Designing a nanobody against a Micromonospora anti-anti-sigma factor

The target is an anti-anti-sigma regulatory factor from Micromonospora, or possibly one domain of it: MSRMTCEVREGSPVTVVRLHGGLDLSSMRSVHRALDRCLVAQPDALVVDLGDVTVRDRLALSVFAAAARRAAGWPAVPFVLCAPPPEAASWLAESTAGRAVPVRRDVAEAARTAGAPPRPAYGPGWSP

The starting binder is a nanobody, numbered sequentially rather than by an antibody scheme: QVQLVESGGGLVQAGGSLRLSCTASGYTISGYNMAWYRQAPGKERELVAAINPGGSTKYADSVKGRFTISRDNTKNTVSLQMDSLKPEDTAVYYCNALYMGRGGADFERFWGQGTQVTVSS

Predicted starting complex, target first:
Amino acid sequence: MSRMTCEVREGSPVTVVRLHGGLDLSSMRSVHRALDRCLVAQPDALVVDLGDVTVRDRLALSVFAAAARRAAGWPAVPFVLCAPPPEAASWLAESTAGRAVPVRRDVAEAARTAGAPPRPAYGPGWSP
Amino acid sequence: QVQLVESGGGLVQAGGSLRLSCTASGYTISGYNMAWYRQAPGKERELVAAINPGGSTKYADSVKGRFTISRDNTKNTVSLQMDSLKPEDTAVYYCNALYMGRGGADFERFWGQGTQVTVSS
Repeated sequence: MSRMTCEVREGSPVTVVRLHGGLDLSSMRSVHRALDRCLVAQPDALVVDLGDVTVRDRLALSVFAAAARRAAGWPAVPFVLCAPPPEAASWLAESTAGRAVPVRRDVAEAARTAGAPPRPAYGPGWSP
Repeated sequence: QVQLVESGGGLVQAGGSLRLSCTASGYTISGYNMAWYRQAPGKERELVAAINPGGSTKYADSVKGRFTISRDNTKNTVSLQMDSLKPEDTAVYYCNALYMGRGGADFERFWGQGTQVTVSS
């Protein structure tokens, strides 16, 4: 049984979900539930970091296209993936459903794409 | 250049009313989801109210029945009528425009600079 961990960082400028572990048909349900909870909370934007994901079954990647479709509903939430492993990157580029999902290199670029506010409450001379 | 400019903020006594206005320049708002967000000191930015191109609205539970969002596409303006104001409504209020293409793949988002609302007890 594949183990998938979903680490959620709610906040400004975006909510970030980091996924860790193997993605297959058994683990995609936990990913679906985590993304659904995030979308119900109606964040400014939702970014999913795939940098520590091992794709074990390409069919499970459809969970991200489904999330993007739900995010485009009402009220709409910008939804962006980042740091996909090679198998995920190939699927996103090759499939009609996958090409509908925005993809970026890392969290910073994904947050910029999702339309996060320019430079947060911390300006020059301030730190988080 | 695309800009959203908020106005109408200020200081008001608890129980009072304010009307915020947001005017867009550089594009038309007719195809955009428009929203008001707020951020109080030390807290995260939160959605207050949203309105889509078709006129459907959504409100945060904390403001339902007290706040009303509206849009006027001919004036390129979205407004927030805030009644029965409470000290807890004190925040910087931001206007937001979001275009969301089919399937979420193509989106465009703009933020205003914010306008301060202060509700004194």

The site includes a target loop running from Trp74 to Pro78, helical residues such as Ala72, Ala100 and Ala114, and loop residues around Asp44 and Gly115. All structures and outcomes here are computed, and none has been confirmed by experiment. Each mutant is built on and compared with the best design so far, the incumbent.

What happens with tyrosine in place of the binder's Ala50 and leucine in place of its Gly104? The mutant ranks far worse, and no reliable pose emerges. Ala50, in CDR2, lay against target Trp74, while Gly104, in CDR3, only grazed the target. Added bulk may obstruct docking at either position.

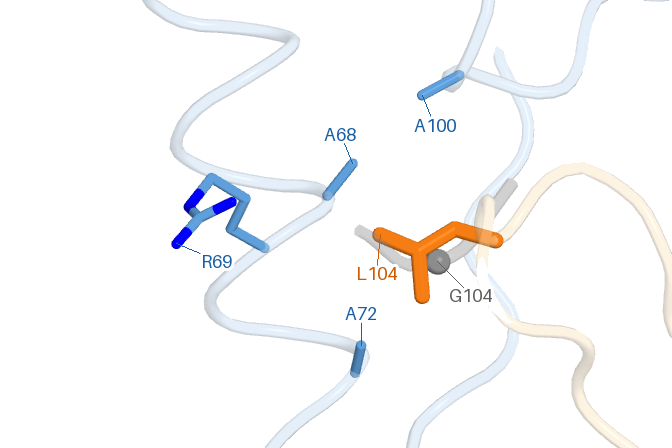
Leucine in place of Gly104 near target Ala68, Arg69, Ala72 and Ala100, with the old residue gray, the new one orange and the target blue. Each close-up shows one of several predicted models, with close polar atoms joined by dashes; the text goes by what most predictions agree on, which may be fewer bonds.

How does serine fare in place of Arg109, in the binder's CDR3? It ranks about the same and is set aside. Arginine hydrogen-bonded to the backbone of target Asp44 and rested on Pro78, whereas serine just brushes Ala114 and Gly115. The pose shifts, and new contacts from binder Leu47 and Trp111 may offset the losses.

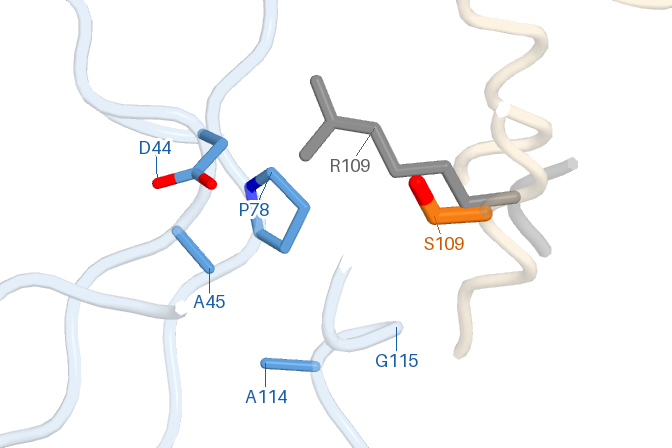
Serine in place of Arg109, with target Asp44, Pro78, Ala114 and Gly115.

What about isoleucine in place of the binder's Phe107, also in CDR3? This is predicted to strengthen binding and becomes the incumbent. Phenylalanine touched target Pro78, Val80, Pro102, Thr113 and Ala114, while isoleucine keeps only Pro78 and Ala114. The pose moves, so the smaller hydrophobic side chain may let the binder settle more comfortably.

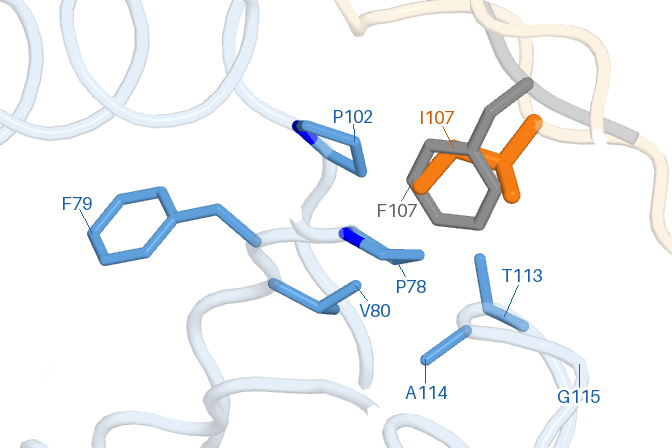
Isoleucine in place of Phe107, among target Pro78, Val80, Pro102, Thr113 and Ala114.

Does threonine in place of Ser56, in the binder's CDR2, make a difference? The ranking is essentially unchanged, and serine stays. With its extra methyl group, threonine lies against target Trp74, which serine scarcely reached, but that contact brings no clear gain.

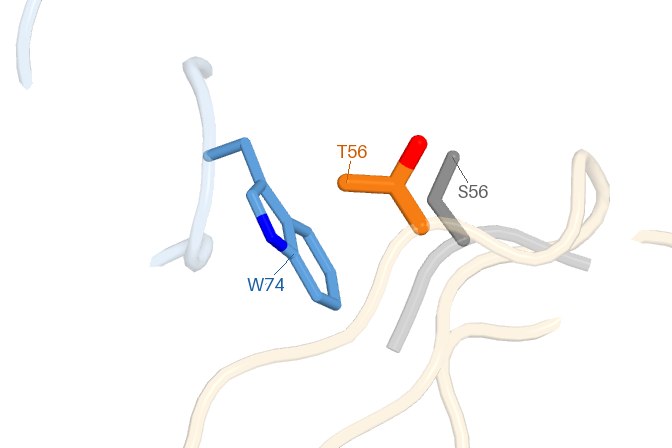
Threonine in place of Ser56, beside target Trp74.

What follows from aspartate in place of Asn33, in the binder's CDR1? The mutation is computed to be favorable and is carried forward. Both residues, similar in shape but different in charge, sit against target Trp74. Elsewhere, binder Glu44 loses its packing against target Ser12. These contacts do not explain the gain.

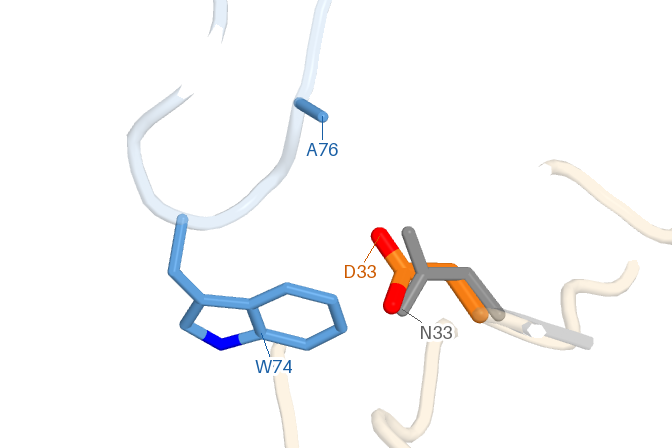
Aspartate in place of Asn33, with target Trp74 and Ala76.

Suppose the binder takes serine in place of Gly104 and histidine in place of Arg109? This mutant is inferior by the score. Serine, like glycine, hardly meets the target. Histidine retains target Pro78 and Gly115 but trades the hydrogen bond to the Asp44 backbone for one to the Ala114 backbone. Either that trade or the loss of glycine's flexibility could be responsible.

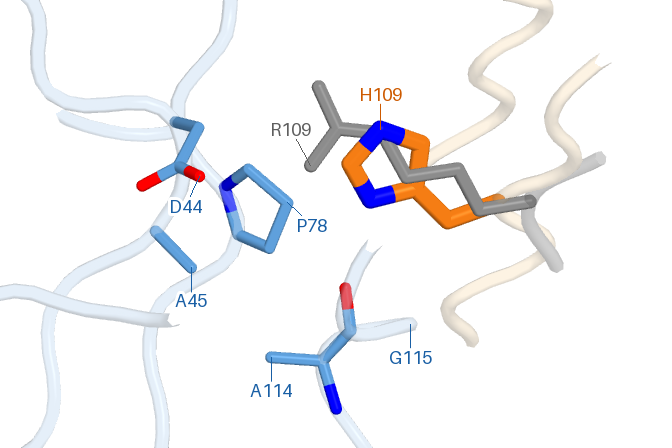
Histidine in place of Arg109, with target Asp44, Pro78, Ala114 and Gly115.

And phenylalanine in place of the binder's Ile107, now that Asp33 is present? It is predicted to weaken binding, so isoleucine remains. The ring regains target Val80, Pro102 and Thr113, while binder Met100 loses target Val77. Isoleucine has now prevailed in both backgrounds, suggesting that fit matters more here than reach.

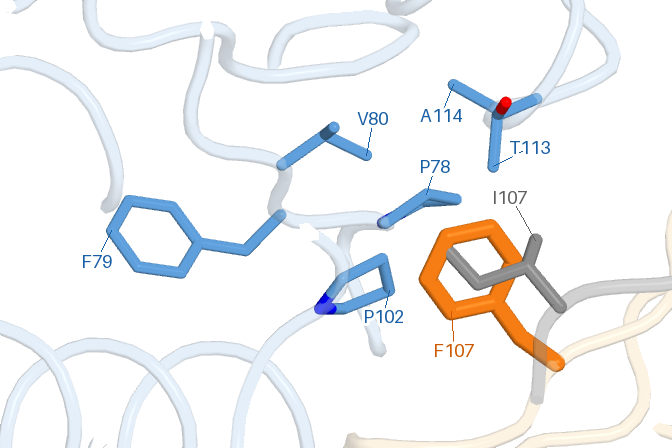
Phenylalanine in place of Ile107, among target Pro78, Val80, Pro102, Thr113 and Ala114.

What does glycine do in place of Ala105, in the binder's CDR3? It ranks worse. The backbone hydrogen bond with target Ala100 survives, but the packing against that residue disappears, and binder Ile107 loses target Ala114. Alanine's methyl group probably both supplies a contact and steadies the loop.

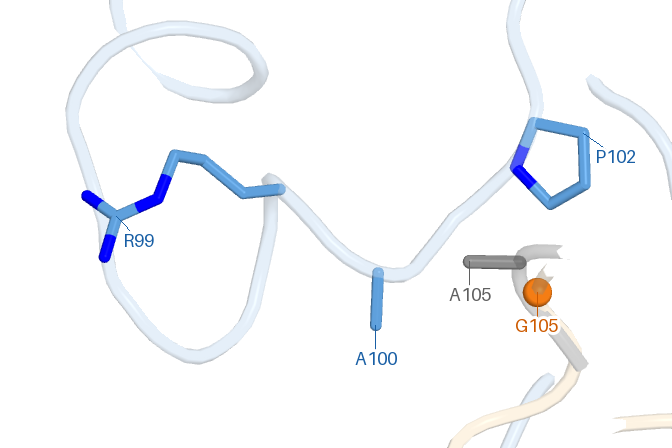
Glycine in place of Ala105, near target Arg99, Ala100 and Pro102.

How does leucine in place of the binder's Gly104 behave on its own? It is computed to be unfavorable. Leucine only skims target Ala100 and Pro102, as glycine did, and binder Met100 loses target Ala76. The loop may need a backbone shape that glycine adopts more easily.

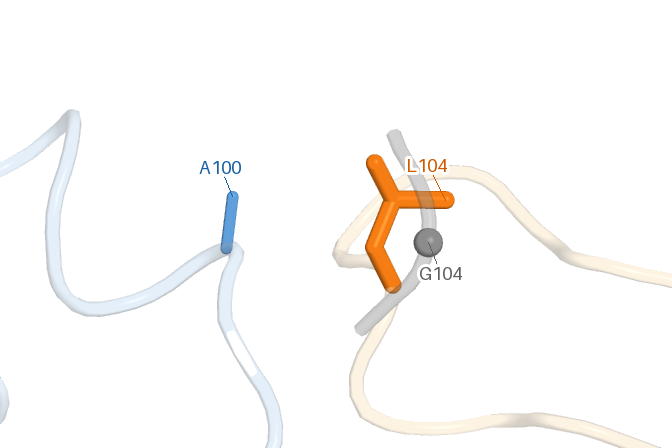
Leucine in place of Gly104, near target Ala100.

What if the binder's CDR3 has phenylalanine in place of Met100 and isoleucine in place of Gly104? The pair is predicted to weaken binding. Phenylalanine keeps target Ala72, Ala76 and Pro78 but loses Val77, and isoleucine newly leans on Ala68 and Ala72. Binder Ala105 gives up both its hydrogen bond and its packing with target Ala100. The bulkier loop seems displaced, though neither mutation can be singled out.

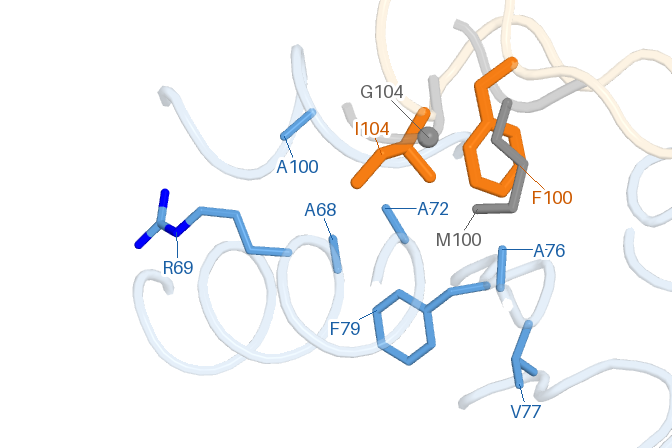
Phenylalanine in place of Met100 and isoleucine in place of Gly104, with target Ala68, Ala72, Ala76, Val77 and Ala100.

Where do tyrosine in place of Thr57 and aspartate in place of Gly103 leave the binder? They leave it inferior by the score. Position 57, in CDR2, remains at the fringe of target Trp74. In CDR3, aspartate grazes target Arg69 rather than Ala72, without a salt bridge appearing. Such faint contacts leave the decline unexplained.

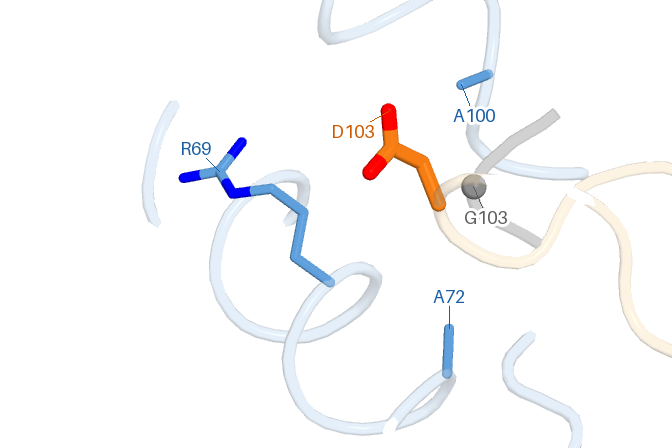
Aspartate in place of Gly103, near target Arg69, Ala72 and Ala100.

What comes of threonine in place of Ser56 together with tyrosine in place of Lys58, both in the binder's CDR2? The mutant ranks better and takes over as incumbent. Threonine again meets target Trp74, and tyrosine inherits lysine's contacts with Trp74 and Pro75. Binder Leu47 gains target Pro75, and binder Arg109 adds a hydrogen bond to the target's Ala114 backbone. Aromatic rings pack well against tryptophan and proline, and threonine alone was neutral earlier, so tyrosine is the likelier cause, although it is not tested alone.

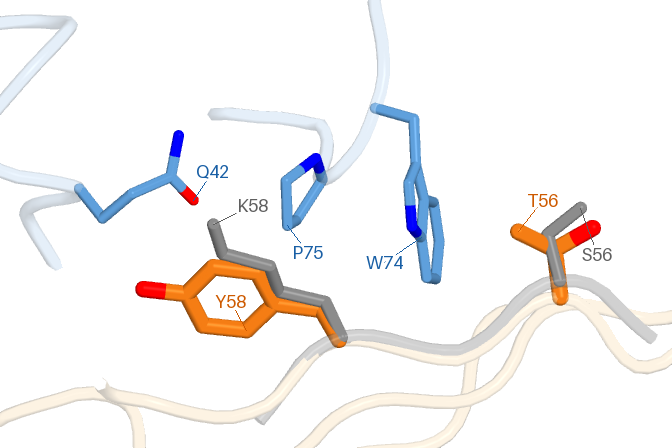
Threonine in place of Ser56 and tyrosine in place of Lys58, with target Gln42, Trp74 and Pro75.

What is the effect of arginine in place of the binder's Ala50? It is predicted to weaken binding greatly. Arginine keeps target Trp74, reaches Pro75 and hydrogen-bonds to the Ala76 backbone, while binder Leu47 loses target Pro75. A long, charged side chain probably crowds this spot, and crowding would also fit the earlier mutant containing Tyr50.

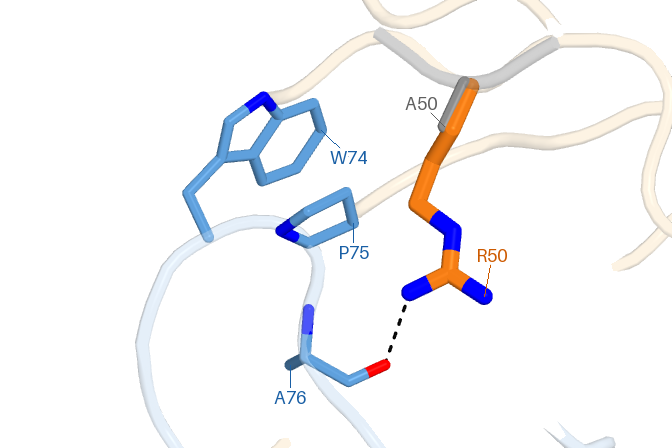
Arginine in place of Ala50, against target Trp74, Pro75 and Ala76.

How does histidine compare in place of the binder's Tyr58? It ranks about level, and tyrosine is retained. Both contact target Trp74 and Pro75, which suggests that a flat ring matters more than tyrosine's hydroxyl group.

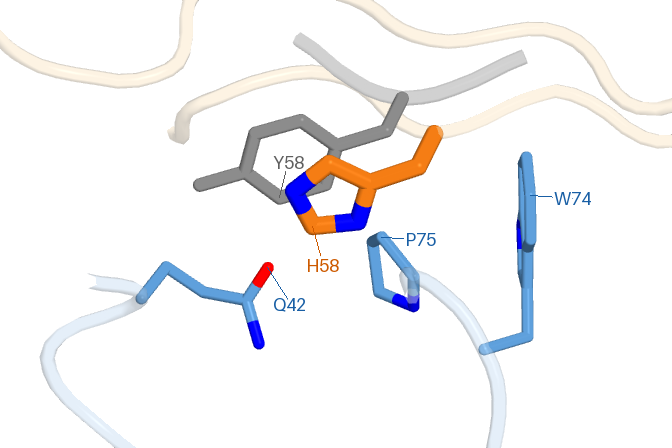
Histidine in place of Tyr58, with target Gln42, Trp74 and Pro75.

What about glycine in place of Leu98 and serine in place of Arg109, in the binder's CDR3? The pair is computed to be strongly unfavorable and yields no dependable pose. Leucine had covered target Ala76 and Pro78, while arginine touched Pro78 and Gly115 and bonded to the Asp44 and Ala114 backbones. Serine was tolerated in the starting design, which points toward the loss of leucine, but arginine may matter more by now.

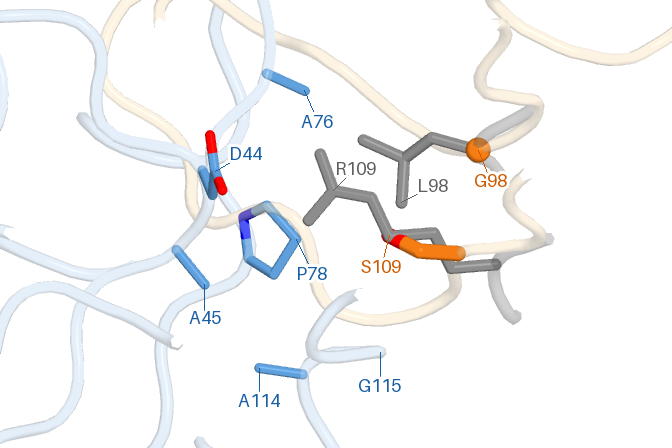
Glycine in place of Leu98 and serine in place of Arg109, laid onto the incumbent's pose near target Asp44, Ala76, Pro78 and Ala114.

The best design carries Asp33, Thr56, Tyr58 and Ile107, ranks far better than the start, and has a confidently predicted interface: QVQLVESGGGLVQAGGSLRLSCTASGYTISGYDMAWYRQAPGKERELVAAINPGGTTYYADSVKGRFTISRDNTKNTVSLQMDSLKPEDTAVYYCNALYMGRGGADIERFWGQGTQVTVSS

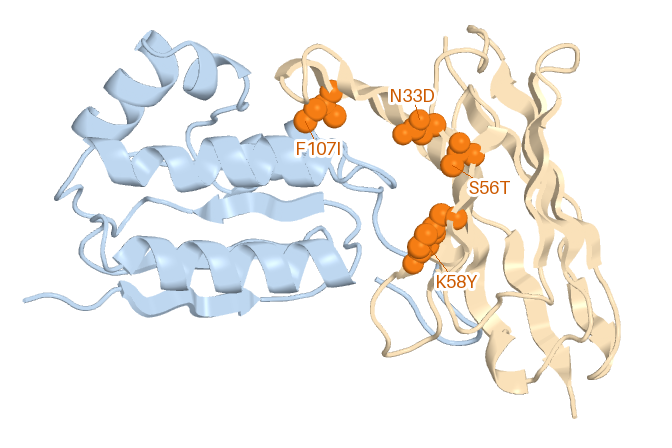
The final complex, with the target pale blue, the binder pale orange and the side chains that differ from the start as orange spheres.

The predictions favor a binder that closely surrounds the target loop from Trp74 to Pro78. Around target Trp74 and Pro75, they prefer aspartate at binder position 33, a small residue at 50 and an aromatic ring at 58, with serine or threonine at 56. Around target Pro78, they favor hydrophobic side chains of moderate size: binder Leu98, Met100 and Ile107, with the clearest evidence for Ile107. Binder Ala105 pairs with target Ala100, while binder Arg109 and Trp111 hydrogen-bond to the target backbone, although arginine was replaceable early on.

The predictions argue against bulk at binder position 50, phenylalanine at 107 and glycine at 105. Every mutant that replaced binder Gly103, Gly104 or Leu98 also ranked lower, though usually alongside another mutation. Against this target, a good fit appears to count for more than additional contacts.